Mutating a minibinder against Sigma-24

The target was Sigma-24 from Bacteroidota, possibly a single domain of it: MGEKEFLHLINAHQGTIFHLLGLYVPDPADKDDLKQEIILQAWKSKDKFRQESSFNTWLYKLSLYTILTSKRKQGKIQQVNLEAAESLPAIEKPEQRQVDLLYACIAGLDDVNKTIITMHLDGFSNAEIAAFLGVSVNNLGVKLHRIKEKITTHLKASNHGDR

The starting binder was: DDDDDDNDDEIEELFEDFEDDLKLMVKRMKRYADFFADVLFGDDDDDDDDEERRAKAILAVVKYYLEQYREYAREFAEQIERIKEEQ

Folding the sequences together gives this model.
Amino acid sequence: MGEKEFLHLINAHQGTIFHLLGLYVPDPADKDDLKQEIILQAWKSKDKFRQESSFNTWLYKLSLYTILTSKRKQGKIQQVNLEAAESLPAIEKPEQRQVDLLYACIAGLDDVNKTIITMHLDGFSNAEIAAFLGVSVNNLGVKLHRIKEKITTHLKASNHGDR
Amino acid sequence: DDDDDDNDDEIEELFEDFEDDLKLMVKRMKRYADFFADVLFGDDDDDDDDEERRAKAILAVVKYYLEQYREYAREFAEQIERIKEEQ
Repeated sequence: MGEKEFLHLINAHQGTIFHLLGLYVPDPADKDDLKQEIILQAWKSKDKFRQESSFNTWLYKLSLYTILTSKRKQGKIQQVNLEAAESLPAIEKPEQRQVDLLYACIAGLDDVNKTIITMHLDGFSNAEIAAFLGVSVNNLGVKLHRIKEKITTHLKASNHGDR
Repeated sequence: DDDDDDNDDEIEELFEDFEDDLKLMVKRMKRYADFFADVLFGDDDDDDDDEERRAKAILAVVKYYLEQYREYAREFAEQIERIKEEQ
């Protein structure tokens, strides 16, 4: 793959990189650094793209792997569950703040559970998620249900004035 | 300027790339809107009042995505402006 073709593919998929950085990386300066690292890793790995999946799927997994590896190297991997997400900021406006709270709850999950729910929401099958994480697919449906239930409980508790 | 045709081709290619990226964004928005609606209303226990509440939940996610994409669109506009400055 040549440089011009690579740049076109990256330019057509910047939204994927932006989305993952928004979910996993809260500090804007860290986002800029990781974006450049993602593009560098994609360039280094471009000849491993076998077109067996879409470029979006390939870039998604590469970007996520790069983010998670960087967090492990810097000791920034949080082992935080949904209970820590419950400590997120109070919500002022009902409907828009519920969506902000939803995304904050997802962002506050530990990286394994965050990966499970975000890849699920981004259209990956349970088999694809299990393969990415190196875990058994048998348990993934239960984990997804549990994550969804915890988020539901948190959002409904935060809405007790909005019936 | 001798490079006007080259800049027009480059700008057109960037718009094509941006349009492809927007298609992926819309698919993502739909999936997250469905999840938000399910979280708030997904176990309908014969309680059927809430096409309106479900629509409000969906609209809230659409509004969230439009705000998120404002920053992305600004970065795209800056890229177009840099190409124009080379004229």

Every structure and every effect on binding described here was predicted by computation, not measured.

Design 1. The starting binder, our first template, received proline in place of Asp21 and arginine in place of Tyr32. Asp21 had hydrogen-bonded to the target's backbone at Gln14 and Gly15, and Tyr32 to target His19 and Asp122. The design ranked lower. Arg32 formed a salt bridge with Asp122 but left His19, Pro21 made no hydrogen bonds, and the binder shifted. Proline may also have strained the first helix.

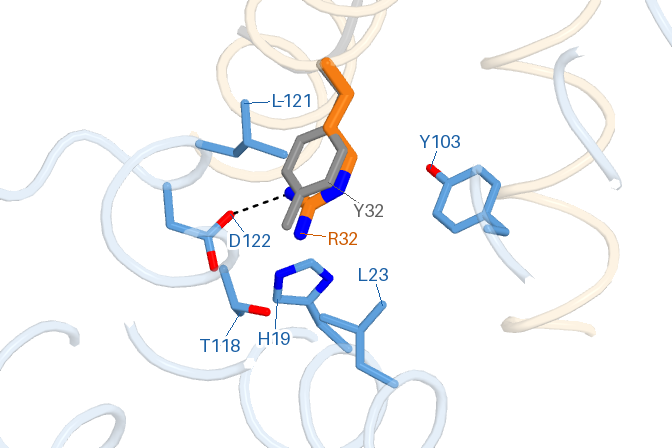
Arginine in place of Tyr32 near target His19 and Asp122, with the old side chain gray, the new one orange and target residues blue. Each close-up shows one of several predicted models, with close polar atoms joined by dashes; the text goes by what most predictions agree on, which may be fewer bonds.

Design 2. Next came glutamine in place of Asp21, asparagine in place of Ala60, tyrosine in place of Val61 and leucine in place of Tyr64. The last three had rested against the target's Glu95, Val99 and Tyr103. The predicted effect was strongly negative. No reliable binding arrangement emerged, leaving the cause open.

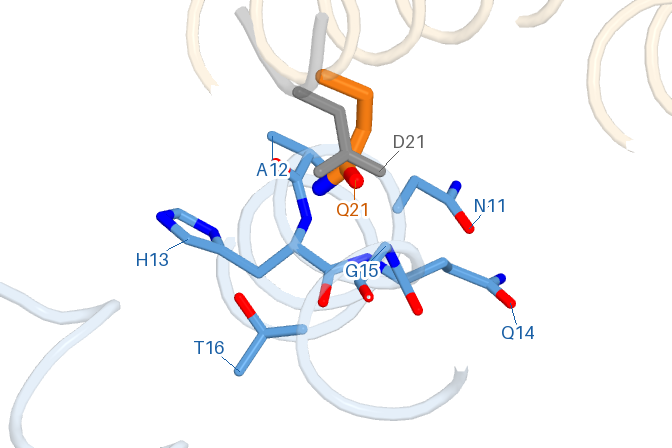
Glutamine in place of Asp21, overlaid on the template's pose, near target Ala12, Gln14 and Gly15.

Design 3. We had phenylalanine in place of Leu14, asparagine in place of Asp17, glutamine in place of Leu24 and arginine in place of Phe36. In order, the old residues had grazed target Asn11, hydrogen-bonded to His8, touched Asn56 and covered Gln98, Val99 and Leu102. This scored far below the template, and its placement was uncertain. Arginine may suit that largely nonpolar patch poorly.

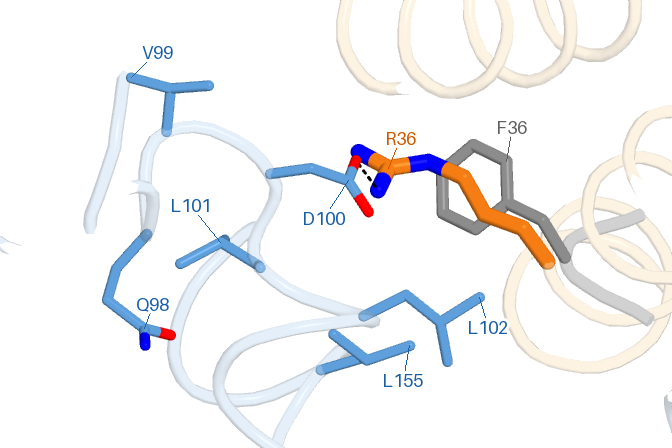
Arginine in place of Phe36 near target Gln98, Val99 and Leu102.

Design 4. This carried glycine in place of Asp21, valine in place of Met29, glutamine in place of Phe36 and leucine in place of Val39. Met29 had no lasting partner, while Val39 touched target Ile151, Thr152 and Leu155. The ranking was essentially unchanged, and the template stayed. Gly21 only brushed target Ala12, Gln36 hydrogen-bonded to the backbone of Leu102, and Leu39 met Lys148 and Ile151. Gains and losses may have cancelled.

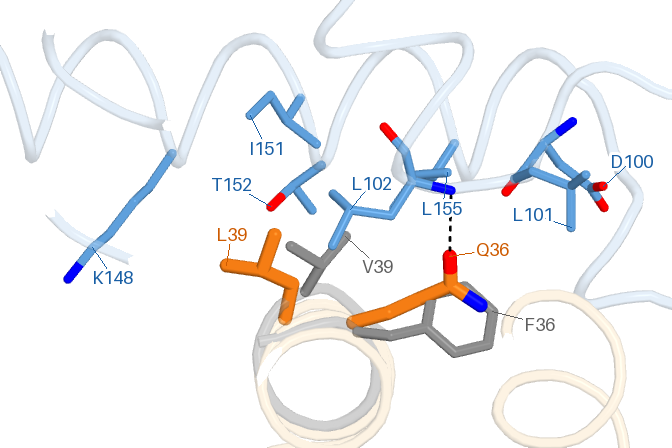
Leucine in place of Val39 and glutamine in place of Phe36 near target Leu102, Lys148 and Ile151.

Design 5. The mutations were leucine in place of Arg31, which had hydrogen-bonded to the target's backbone at Leu121 and Asp122, and alanine in place of Val61, a neighbor of target Val99. The calculation disfavored them. Leu31 kept contact but its side chain could not hydrogen-bond, Ala61 lost touch with the target, and binder Tyr32 lost its bond to Asp122. Any of these losses could have mattered.

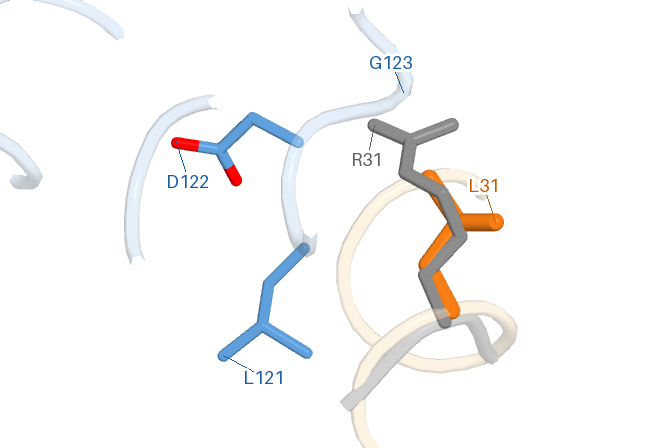
Leucine in place of Arg31 near target Leu121 and Asp122.

Design 6. Here we had tyrosine in place of Arg31, valine in place of Leu40 and glutamine in place of Tyr64. Leu40 had skimmed target Gln98 and Lys156, and Tyr64 had lain against Val99 and Tyr103. It scored below the template. Although Gln64 bonded to target Gln96, the hydrogen bonds from position 31, and from binder Tyr32 to Asp122, again disappeared, suggesting that packing alone was a poor substitute.

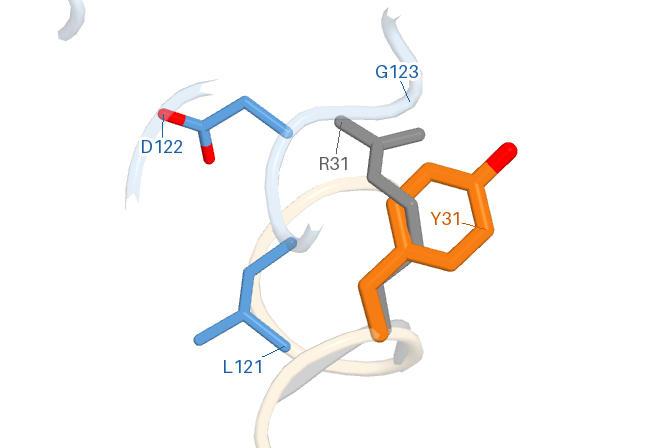
Tyrosine in place of Arg31 near target Leu121, Asp122 and Gly123.

Design 7. This combined glycine in place of Asp21, serine in place of both Tyr32 and Tyr64, and aspartate in place of Glu71. Both tyrosines had touched target Tyr103, and Glu71 had brushed Phe18. It ranked far lower, with no dependable model of the complex. Removing the large rings plausibly left the interface hollow.

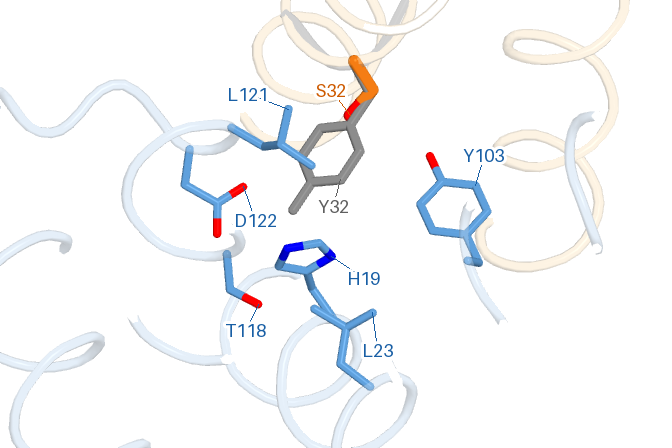
Serine in place of Tyr32 near target His19, Tyr103, Leu121 and Asp122.

Design 8. With leucine in place of Ala60 and phenylalanine in place of Tyr64, the mutations fell opposite the target's Glu95, Val99 and Tyr103. The design scored level with the template and was not kept. Leu60 moved to target Gln98 and Phe64 to Leu23, apparently trading old packing for comparable new packing.

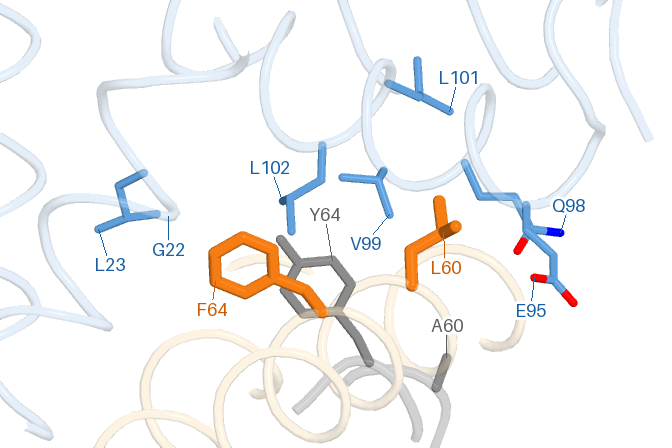
Phenylalanine in place of Tyr64 and leucine in place of Ala60 near target Leu23, Gln98 and Val99.

Design 9. Glycine in place of Asp21 was paired with tyrosine in place of Arg28. That arginine had hydrogen-bonded to target Thr16, touched His19 and formed a salt bridge with Asp122. The design ranked higher and became the template. Tyr28 hydrogen-bonded to target Thr16 and Asn56, with its ring against His19, Tyr60 and Asp122, while Gly21 made a backbone-to-backbone hydrogen bond with Ala12. Glycine probably allowed a closer approach while tyrosine filled more space, though their contributions could not be separated.

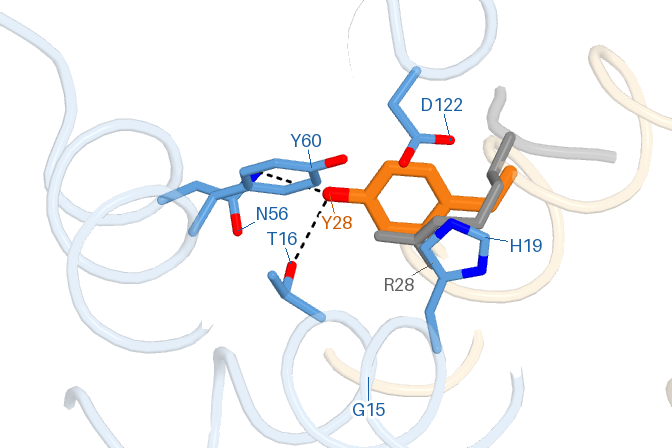
Tyrosine in place of Arg28 near target Thr16, His19, Asn56 and Tyr60.

Design 10. The new template received arginine in place of Tyr28, methionine in place of Phe35 and lysine in place of Leu40. Phe35 had nestled among target Leu102, Leu121 and Ile151, and Leu40 beside Gln98 and Leu155. The calculation strongly disfavored this. Arg28 regained its salt bridge but missed target Thr16, Asn56 and Tyr60, Met35 left Leu102, and binder Gly21 lost its backbone bond. The aromatic rings probably fitted better.

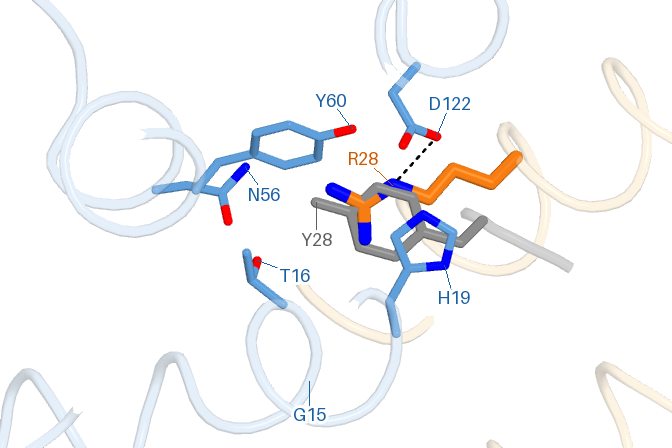
Arginine in place of Tyr28 near target His19 and Asp122.

Design 11. We then had alanine in place of Leu24, glutamine in place of both Tyr28 and Glu71, and leucine in place of Tyr64. Leu24 had touched target His13, Gly15 and Asn56, close to Tyr28's partners, and Glu71 had touched Phe18. The ranking fell steeply, and the binder could not be placed reliably. Shrinking positions 24 and 28 together may have removed too much packing.

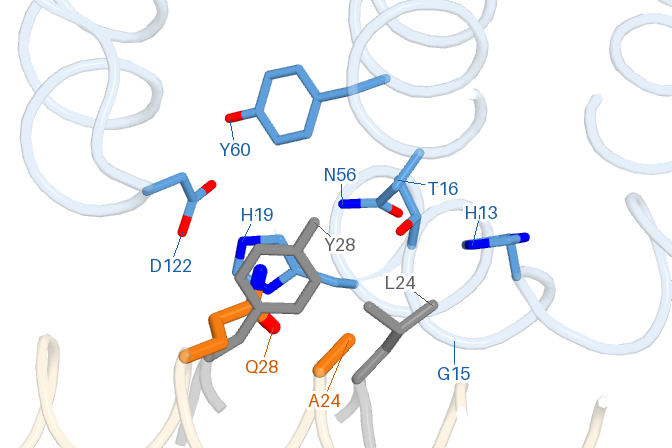
Glutamine in place of Tyr28 and alanine in place of Leu24 near target Gly15, Thr16 and Asn56.

Design 12. This put leucine in place of Asp20, asparagine in place of Tyr32, serine in place of Asp44 and tryptophan in place of Gln79. Tyr32 had spanned target His19, Leu23, Tyr103, Ile106 and Leu121; Asp20 touched Ala12, Gln79 grazed Asn11, and Asp44 lay in a loop without a steady partner. It scored far below the template. Asn32 hydrogen-bonded to target Tyr103 and Asp122 but no longer reached His19, Leu23 or Ile106, suggesting that this pocket needed the ring's bulk.

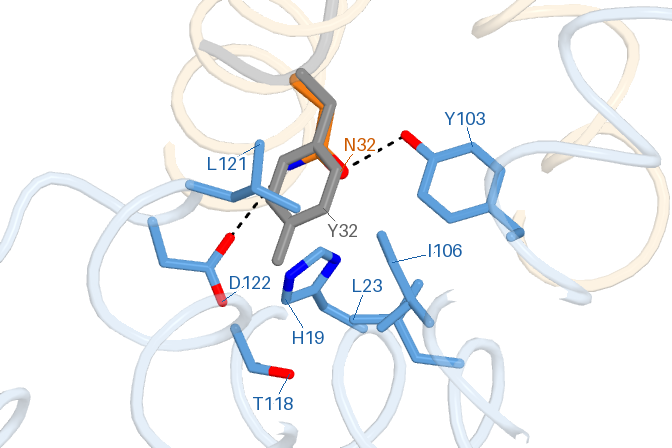
Asparagine in place of Tyr32 near target His19, Tyr103 and Asp122.

Design 13. The mutations were isoleucine in place of Tyr28, serine in place of Tyr65, tyrosine in place of Gln68 and phenylalanine in place of Glu71. The last three had lain around target Phe18 and His19, mostly in light contact. The predicted effect was sharply negative, and the complex was too uncertain to interpret. Isoleucine could not have supplied Tyr28's side-chain hydrogen bonds, which may have contributed.

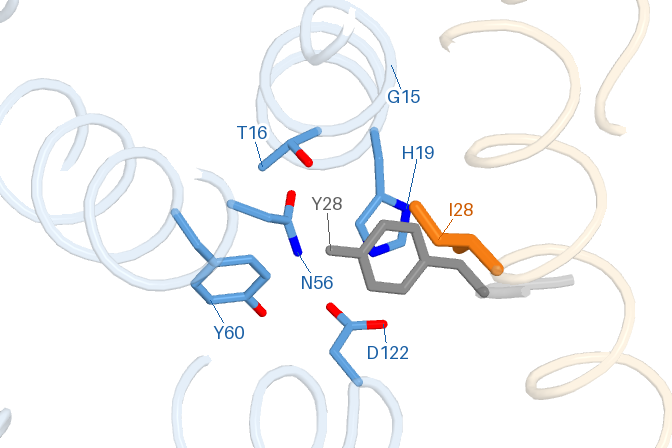
Isoleucine in place of Tyr28 near target Thr16, Asn56 and Tyr60.

Design 14. Next were valine in place of both Asp17 and Tyr72, and glutamate in place of Phe36. Asp17 had bonded to target His8, Tyr72 had covered Gln14 and Phe18, and Phe36 had met Gln98, Val99, Leu102 and Leu155. This ranked much lower. Val17 lost the hydrogen bond, Val72 kept only Phe18, and Glu36 only Leu102. Binder Gly21 and Tyr28 also lost bonds, so the interface probably loosened broadly.

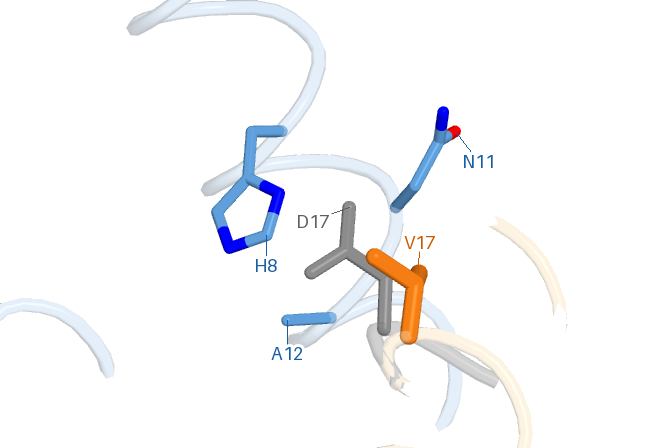
Valine in place of Asp17 near target His8, Asn11 and Ala12.

Design 15. We had glutamine in place of Leu40, arginine in place of Tyr65 and aspartate in place of Gln68. Leu40 had rested on target Gln98 and Leu155, while the other two had only skimmed the region around His19. The calculation favored this design, making it the template. Gln40 hydrogen-bonded to target Gln98 and Asn159, Arg65 bonded to His19 and lay against Leu23 and Tyr103, and Asp68 formed a salt bridge with Lys31. Turning glancing contacts into matched polar pairs probably helped.

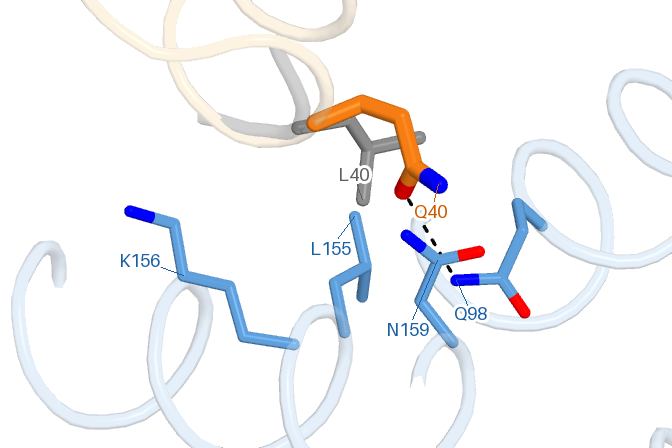
Glutamine in place of Leu40 near target Gln98 and Asn159.

Design 16. This introduced leucine in place of Met25, Ala37 and Val39, and histidine in place of Tyr64. Met25 had touched target Gly15 and Phe18; Val39, Ile151, Thr152 and Leu155; and Tyr64, Val99, Asp100 and Tyr103. Ala37 had no steady partner. The design scored above the template and replaced it. Leu25 met target His19, Leu39 stayed on Ile151 and Leu155, and Leu37 remained unengaged. His64 hydrogen-bonded to Asp100 while still touching Tyr103, a plausible but unisolated source of the gain.

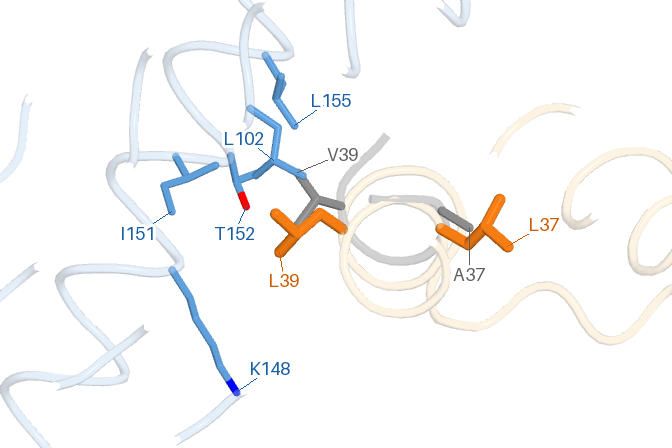
Leucine in place of Val39 and Ala37 near target Ile151 and Leu155.

Design 16, carrying the mutations of designs 9 and 15 along with its own, was the best overall and ranked far above the start, with a confidently predicted interface: DDDDDDNDDEIEELFEDFEDGLKLLVKYMKRYADFFLDLQFGDDDDDDDDEERRAKAILAVVKHRLEDYREYAREFAEQIERIKEEQ

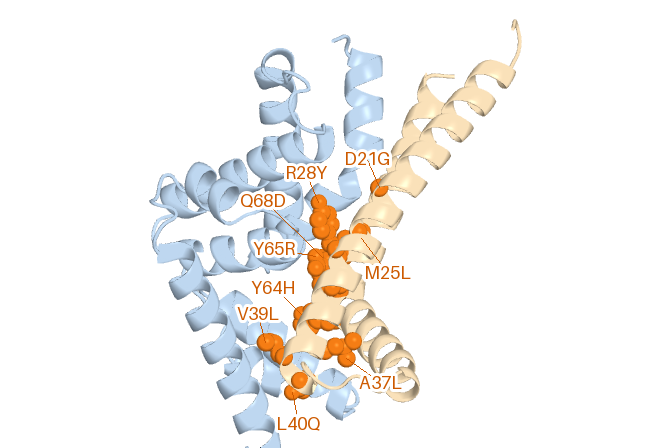
The final complex, with the target pale blue, the binder pale orange and side chains that differ from the start as orange spheres.

What did the predictions favor against Sigma-24? On the binder's first helix, they favored a core of aromatic rings: Tyr28 reaching target Thr16, Asn56 and Tyr60, Tyr32 between His19, Tyr103 and Leu121, and Phe35 and Phe36 around Leu102. Binder Gly21 sat close to target Ala12, flanked by Asp17 bonding to His8 and Leu24 packing near Gly15. On the second helix, they favored polar side chains with matching partners: His64 for target Asp100, Arg65 for His19, and Asp68, Glu71 and Glu75 for Lys31 and Lys35.

The calculation disfavored designs that replaced Tyr28, Tyr32 or Arg31, removed Asp17, put proline at position 21 or placed a charge at position 36. Since mutations always came in groups, these were predicted preferences for combinations rather than for single residues.